A lysine set between two methionines, in an exposed turn, is the most distinctive residue of this site on the alpha subunit of a bacterial acetyl/propionyl-CoA carboxylase. In such enzymes, this lysine carries the biotin cofactor.

The target sequence is: MEKEGNKMIGSVLSPMPGIITEIFVQVGDKVNTEDELMILEAMKMENPIVAPVPGTVLEIKVAVQEHVQSDQVLVVIK

The starting design, an 88-residue helical minibinder, is: SAEEELRRKIEEYIRLALKYAEDPDERESIEKAIEYYRENGMSLRNVYTLLRNLYYVWRRRARGELTGKAGEARRERRRRRLLRRLLQ

A model of the two together, with the target as the first chain:
């Protein structure tokens, strides 16, 4: 527990610039790999953002209608 | 090399995502992703992530495995998209 958990935490990054149009999770939710976390609107399309690893949502760093950049951290999963 | 393996995985996920695409808009989204990569210098890792995410969601949809708020929202968005196309 007191090890380096945060050093290798699962940061979920945006793969491209866009707008977050929906967020399906909140802090404290348990998620599994492939669970859809939010929708990124880019290229005039709905692009899903999914959990790459199982865990608990520690932080959501964006809001609905927020413009994000490529590689911006969207969600932290521990 | 790691780059060659990543390119192979991208090609595989293109095939897999197209297998599960349900309509012309979804097939077009794959083409747009590839076009965006070529035109804007999107990293190979980010292209991989985008395509993998599409495949994961579309495969789960095909298997009836989308549940919860995300599943309900996606089903509703799918209905709206289809209705918009029919009304054009």
């Amino acid at each position: 527990m007191e090890k380096e958990g945060n050093k290798m935490i699962g940061s979920v990054l945006s793969p491209m610039p866009g707008i977050i149009t929906e967020i399906f999770v909140q802090v404290g939710d348990k998620v599994n790999t492939e669970d859809e976390l939010m929708i990124l609107e880019a290229m005039k399309m709905e692009n899903p953002i999914v959990a790459p690893v199982p865990g608990t949502v520690l932080e959501i760093k964006v809001a609905v209608q927020e413009h994000v950049q490529s590689d911006q951290v969207l969600v932290v999963i521990k | 090399s790691a780059e060659e393996e990543l390119r192979r995985k991208i090609e595989e996920y293109i095939r897999l995502a197209l297998k599960y695409a349900e309509d012309p808009d979804e097939r077009e989204s794959i083409e747009k992703a590839i076009e965006y990569y070529r035109e804007n210098g999107m990293s190979l890792r980010n292209v991989y992530t985008l395509l993998r995410n599409l495949y994961y969601v579309w495969r789960r949809r095909a298997r009836g495995e989308l549940t919860g708020k995300a599943g309900e929202a996606r089903r509703e968005r799918r209905r709206r998209r289809l209705l918009r196309r029919l009304l054009q």

All structures and effects described here come from computational prediction and scoring of the interface, not from measurement.

At the outset, binder helix 2 lies against the flanking methionines, target M43 and M45. Helix 3 runs from target P15 across P48 to the acidic E34 and D35, while helix 4 covers target F24 and I39 and pairs its arginines with nearby glutamates.

The first mutant, N53V with A73V, is predicted to weaken binding greatly and is dropped. Binder V53 still rests on target P48 and V50 but cannot make asparagine's hydrogen bond to the P48 backbone, while V73 adds contact with target E22. The missing bond is a plausible cause, though neither substitution is tested alone.

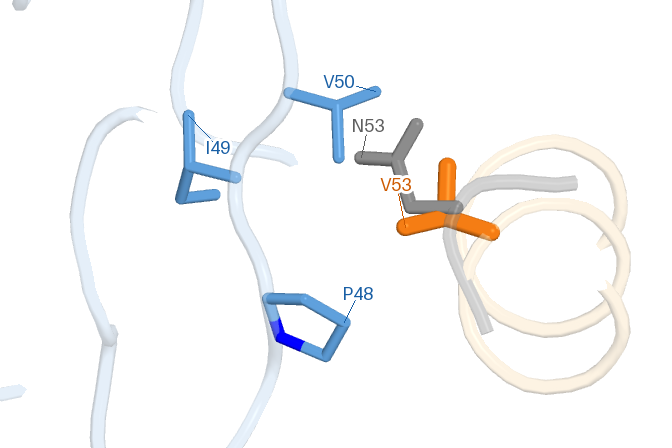
N53V beside target P48, I49 and V50, with the old side chain gray, the new one orange and target residues blue. Dashes in these pictures mark polar contacts in a single prediction; the description keeps to bonds found in a majority of the models.

A70V, made alone on the starting design, is superior by the score and is kept. Both side chains lie against target F24 and E36, but valine's extra methyl groups probably fit the aromatic ring more snugly. Nearby, binder R74 and R77 gain hydrogen bonds to the target's E46 backbone and T21, respectively, although R77 loses its salt bridge to E46.

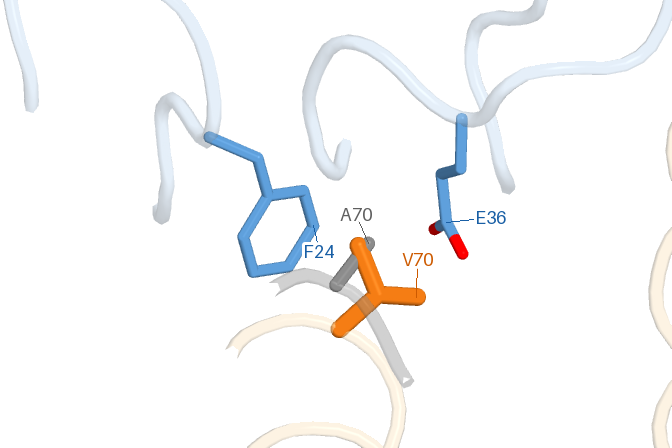
A70V with target F24 and E36.

Adding R60K and R79A is predicted to strengthen binding, and both carry forward. Binder K60 preserves the hydrogen bond to the target's E34 backbone and the salt bridge to D35, and it now also lies against E34. Binder position 79 has no lasting target contact either way, which suggests, without proving it, that the shorter lysine suits this acidic loop.

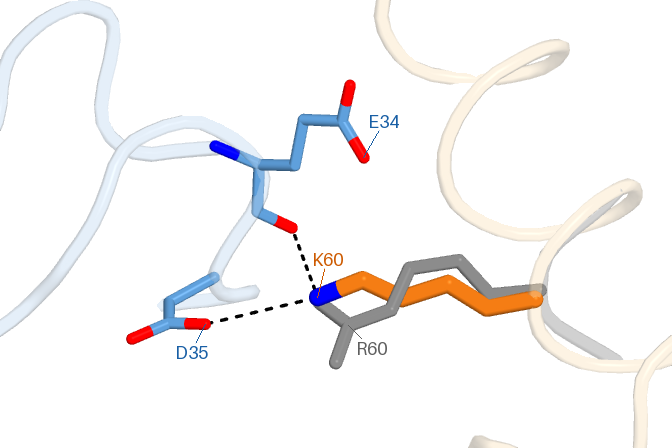
R60K with target E34 and D35.

N46R with K60R is far inferior by the score to the best design so far. Binder R46 retains the hydrogen bonds to target P15 and S70 and forms a salt bridge with D71, but R60 lacks the bridge to target D35. Binder N53 also loses its hold on target P48, so the longer side chains may unseat the middle of helix 3.

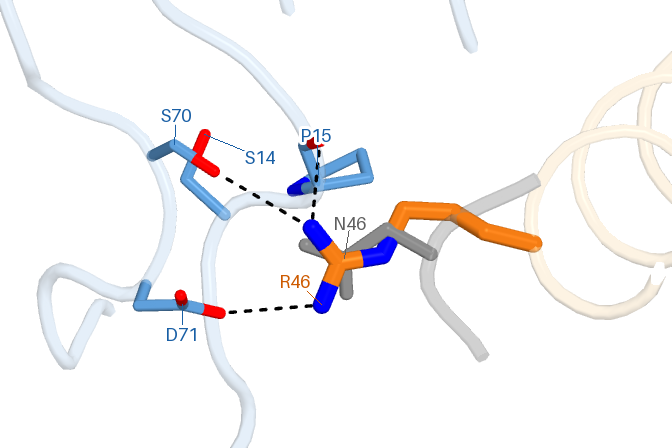
N46R among target S14, P15, S70 and D71.

Predicted binding weakens with V70A and R74E. Binder R74 pairs with target E36, lies across I39 and E46, and bonds to the E46 backbone, whereas glutamate makes no stable contact, as might be expected among like charges. V70A also undoes an earlier gain, so both substitutions may contribute.

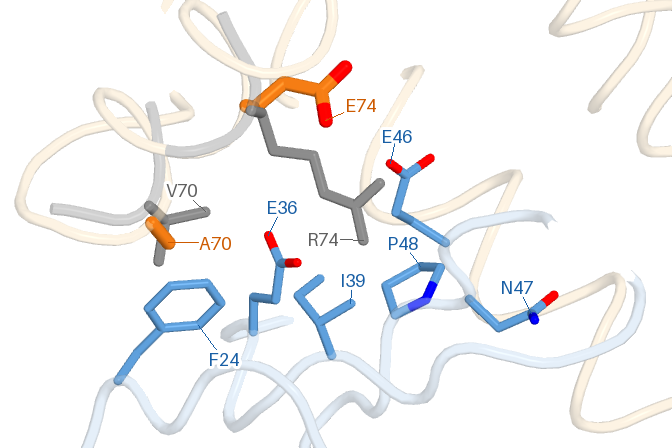
R74E and V70A with target F24, E36, I39, E46, N47 and P48.

M42F with R77E leaves the score essentially unchanged and is not adopted. Binder F42 turns a glancing contact with target M16 into a fuller one. Binder E77 gives up arginine's links to target T21, E22 and E41 and sits near the like-charged E46. A new salt bridge from binder R80 to that glutamate may help compensate.

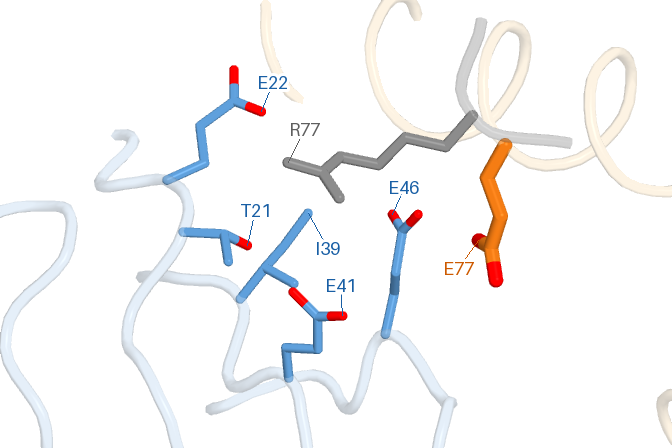
R77E with target T21, E22, I39, E41 and E46.

The mutant carrying R52K and V70L is predicted to weaken binding sharply. Binder position 52 has little target contact to lose. L70 still meets target F24 but leaves E36, while binder A73 parts from F24 and R74 from target E46. Leucine may be too large to let helix 4 settle as it does with valine.

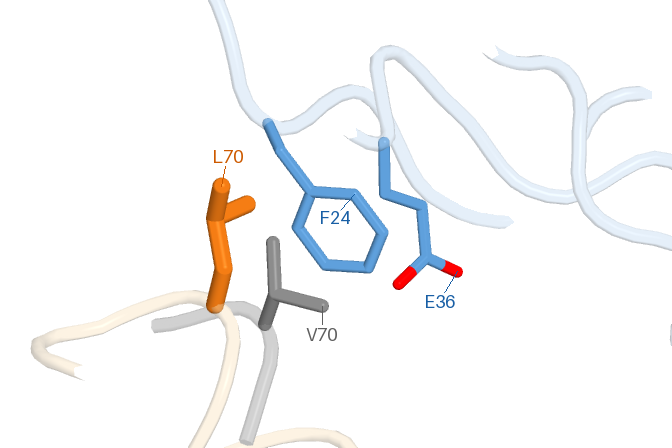
V70L with target F24 and E36.

L54R with K69I is much inferior by the score. Binder R54 stays on target P48 and adds a hydrogen bond to N47, while I69 stays on target F24 but lacks lysine's bond to its backbone. Binder R74 also loses its bond to the target's E46 backbone. These losses, or the cost of placing a charge against a nonpolar proline, could explain the decline.

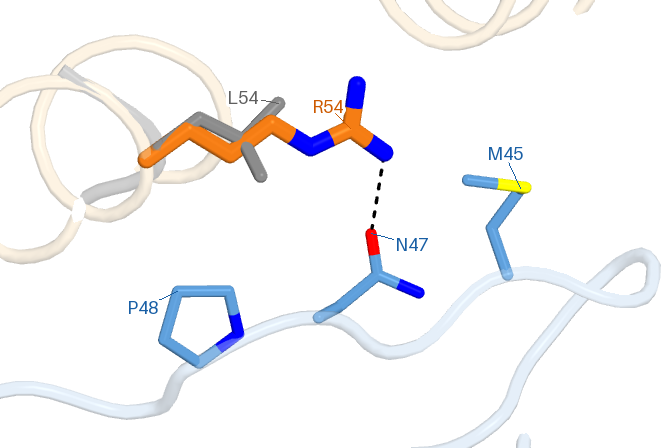
L54R with target M45, N47 and P48.

R45W and R77Y make no appreciable difference to predicted binding, and neither is kept. Binder position 45 has no steady partner before or after. Y77 retains the hydrogen bond to target T21 and lies over E22, I39 and E46, so ring contacts may stand in for arginine's salt bridges.

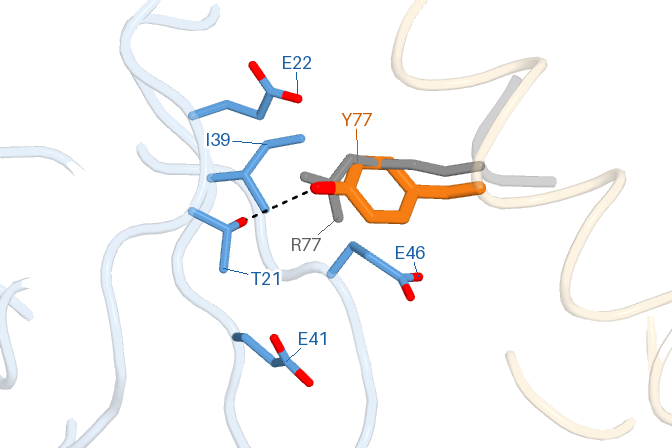
R77Y with target T21, E22, I39, E41 and E46.

Y56I with R74Y is superior by the score and becomes the best design so far. Binder Y74 forgoes the salt bridge to target E36 and the backbone bond to E46 but still covers I39 and E46, and binder K60 switches from target D35 to E36. I56 keeps contact with target E34, though here not with V50. A broad ring may suit the partly nonpolar patch around I39, but the two substitutions cannot be credited separately.

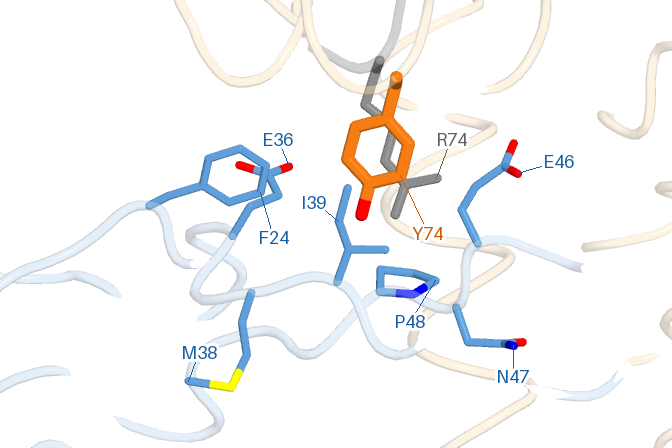
R74Y with target F24, E36, M38, I39, E46, N47 and P48.

N46W with K60Y is predicted to weaken binding severely. Binder W46 spreads over target S14 and P15 but lacks asparagine's hydrogen bond to D71. Y60 still bonds to target E34 but, being uncharged, cannot form the salt bridge with E36. The binder shifts on the target, perhaps to make room for the bulky rings.

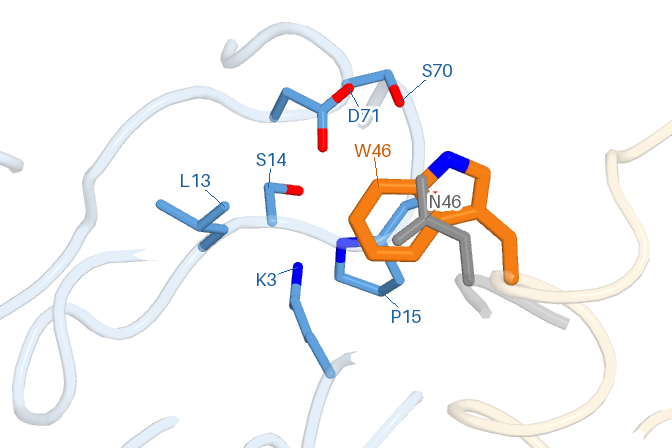
N46W with target K3, L13, S14, P15, S70 and D71.

By the score, D25Y with Y74E is inferior. Binder Y25 improves on aspartate's faint contact with target M45 and bonds to the E46 backbone. E74, however, abandons target I39 and E46, and binder K60 loses its bridge to target E36. Both mutants with glutamate at binder position 74 thus lose ground, consistent with repulsion from the acidic surface.

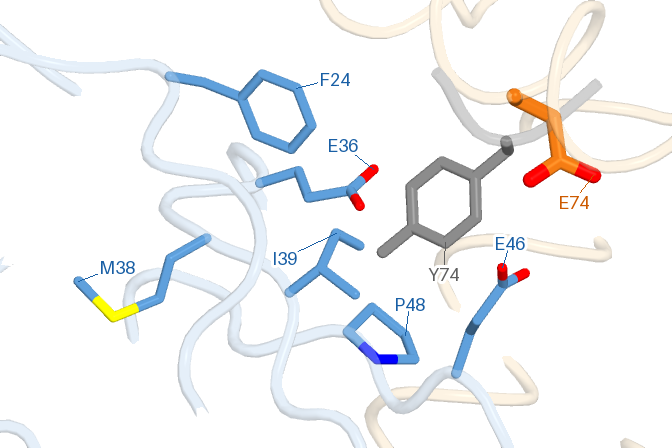
Y74E with target F24, E36, M38, I39, E46 and P48.

K9E with R45K is level by the score and is set aside. Neither binder position engages the target consistently, which probably explains why even a charge reversal is tolerated.

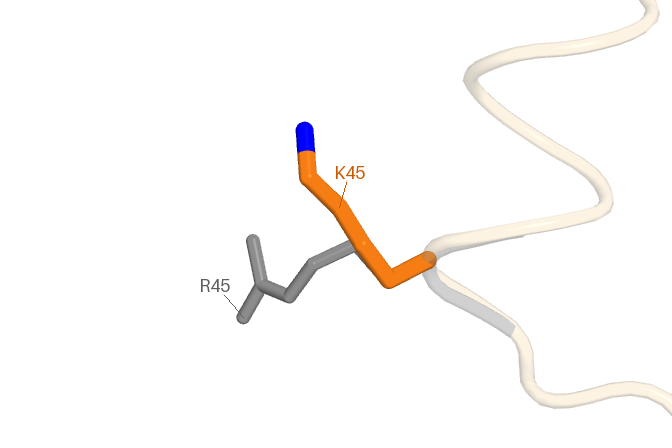
R45K, with no target residue near enough to draw.

Together, S29A and Y36L are predicted to strengthen binding, and both are retained. Binder A29 touches target M43 as well as M45, and a methyl group plausibly suits these nonpolar side chains better than serine's hydroxyl. L36 relinquishes tyrosine's contacts with target M16 and P17, while binder L50 reaches target M43 and Y74 reaches target P48. Either substitution could underlie this resettling.

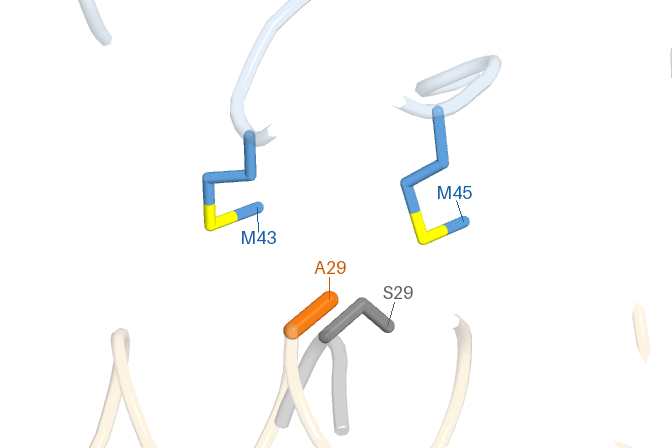
S29A with target M43 and M45.

Predicted binding holds about steady with R52K and R59Y, so the best design so far stands. Binder position 52 only grazes the target in either form. Y59 loses the salt bridge to target E34, suggesting that this ion pair adds little or that new contacts elsewhere offset it.

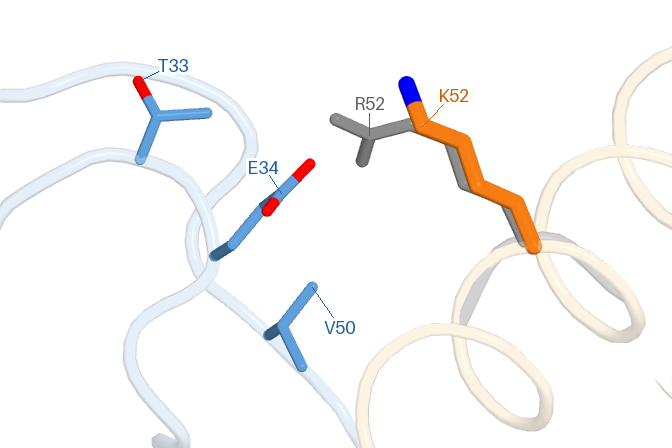
R52K with target T33, E34 and V50.

L50Y is neither superior nor inferior by the score, and leucine stays. Both side chains cover target P15, M16 and M43, so this nonpolar patch appears to accept a larger ring without rewarding it.

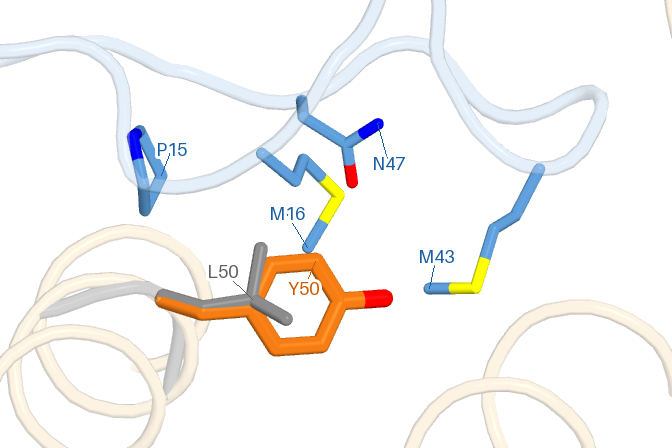
L50Y with target P15, M16, M43 and N47.

The overall best design carries S29A, Y36L, Y56I, R60K, A70V, R74Y and R79A. It is far superior to the start by the score, and its interface is predicted with confidence.

Its sequence is: SAEEELRRKIEEYIRLALKYAEDPDEREAIEKAIELYRENGMSLRNVYTLLRNLYIVWRKRARGELTGKVGEAYRERRARRLLRRLLQ

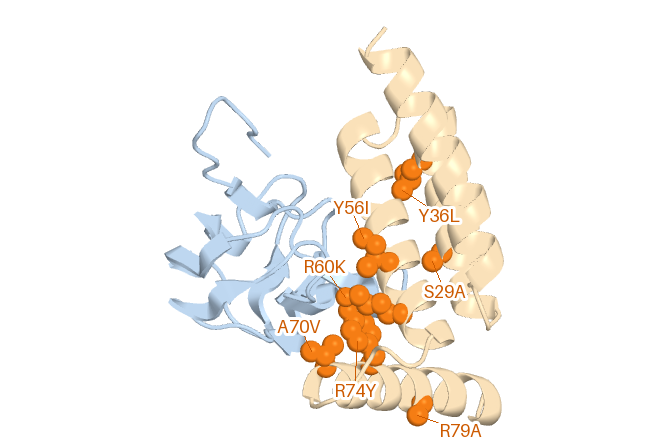
The final complex, with the target pale blue, the binder pale orange and side chains that differ from the start as orange spheres.

The predictions favor a binder that fits the target's exposed nonpolar patches closely and anchors itself to the neighboring backbone. On the binder, this means alanine at 29 against the paired methionines, leucine or tyrosine at 50 over target P15 and M16, and leucine at 54 on target P48. Valine at binder position 70, against target F24, is the only gain isolated by a single substitution, and the best design sets a tyrosine beside it at 74, over target I39. The favored polar anchors are asparagines at binder positions 46 and 53, bonding to the backbone of target P15 and P48, and a lysine at 60 facing the acidic loop.

Binder positions 9, 45, 59 and 77 appear more forgiving. The choices to avoid, all inferred from paired substitutions, are bulky residues at binder position 46, loss of the hydrogen bond at 53, arginine at 54, tyrosine at 60, leucine at 70 and glutamate at 74.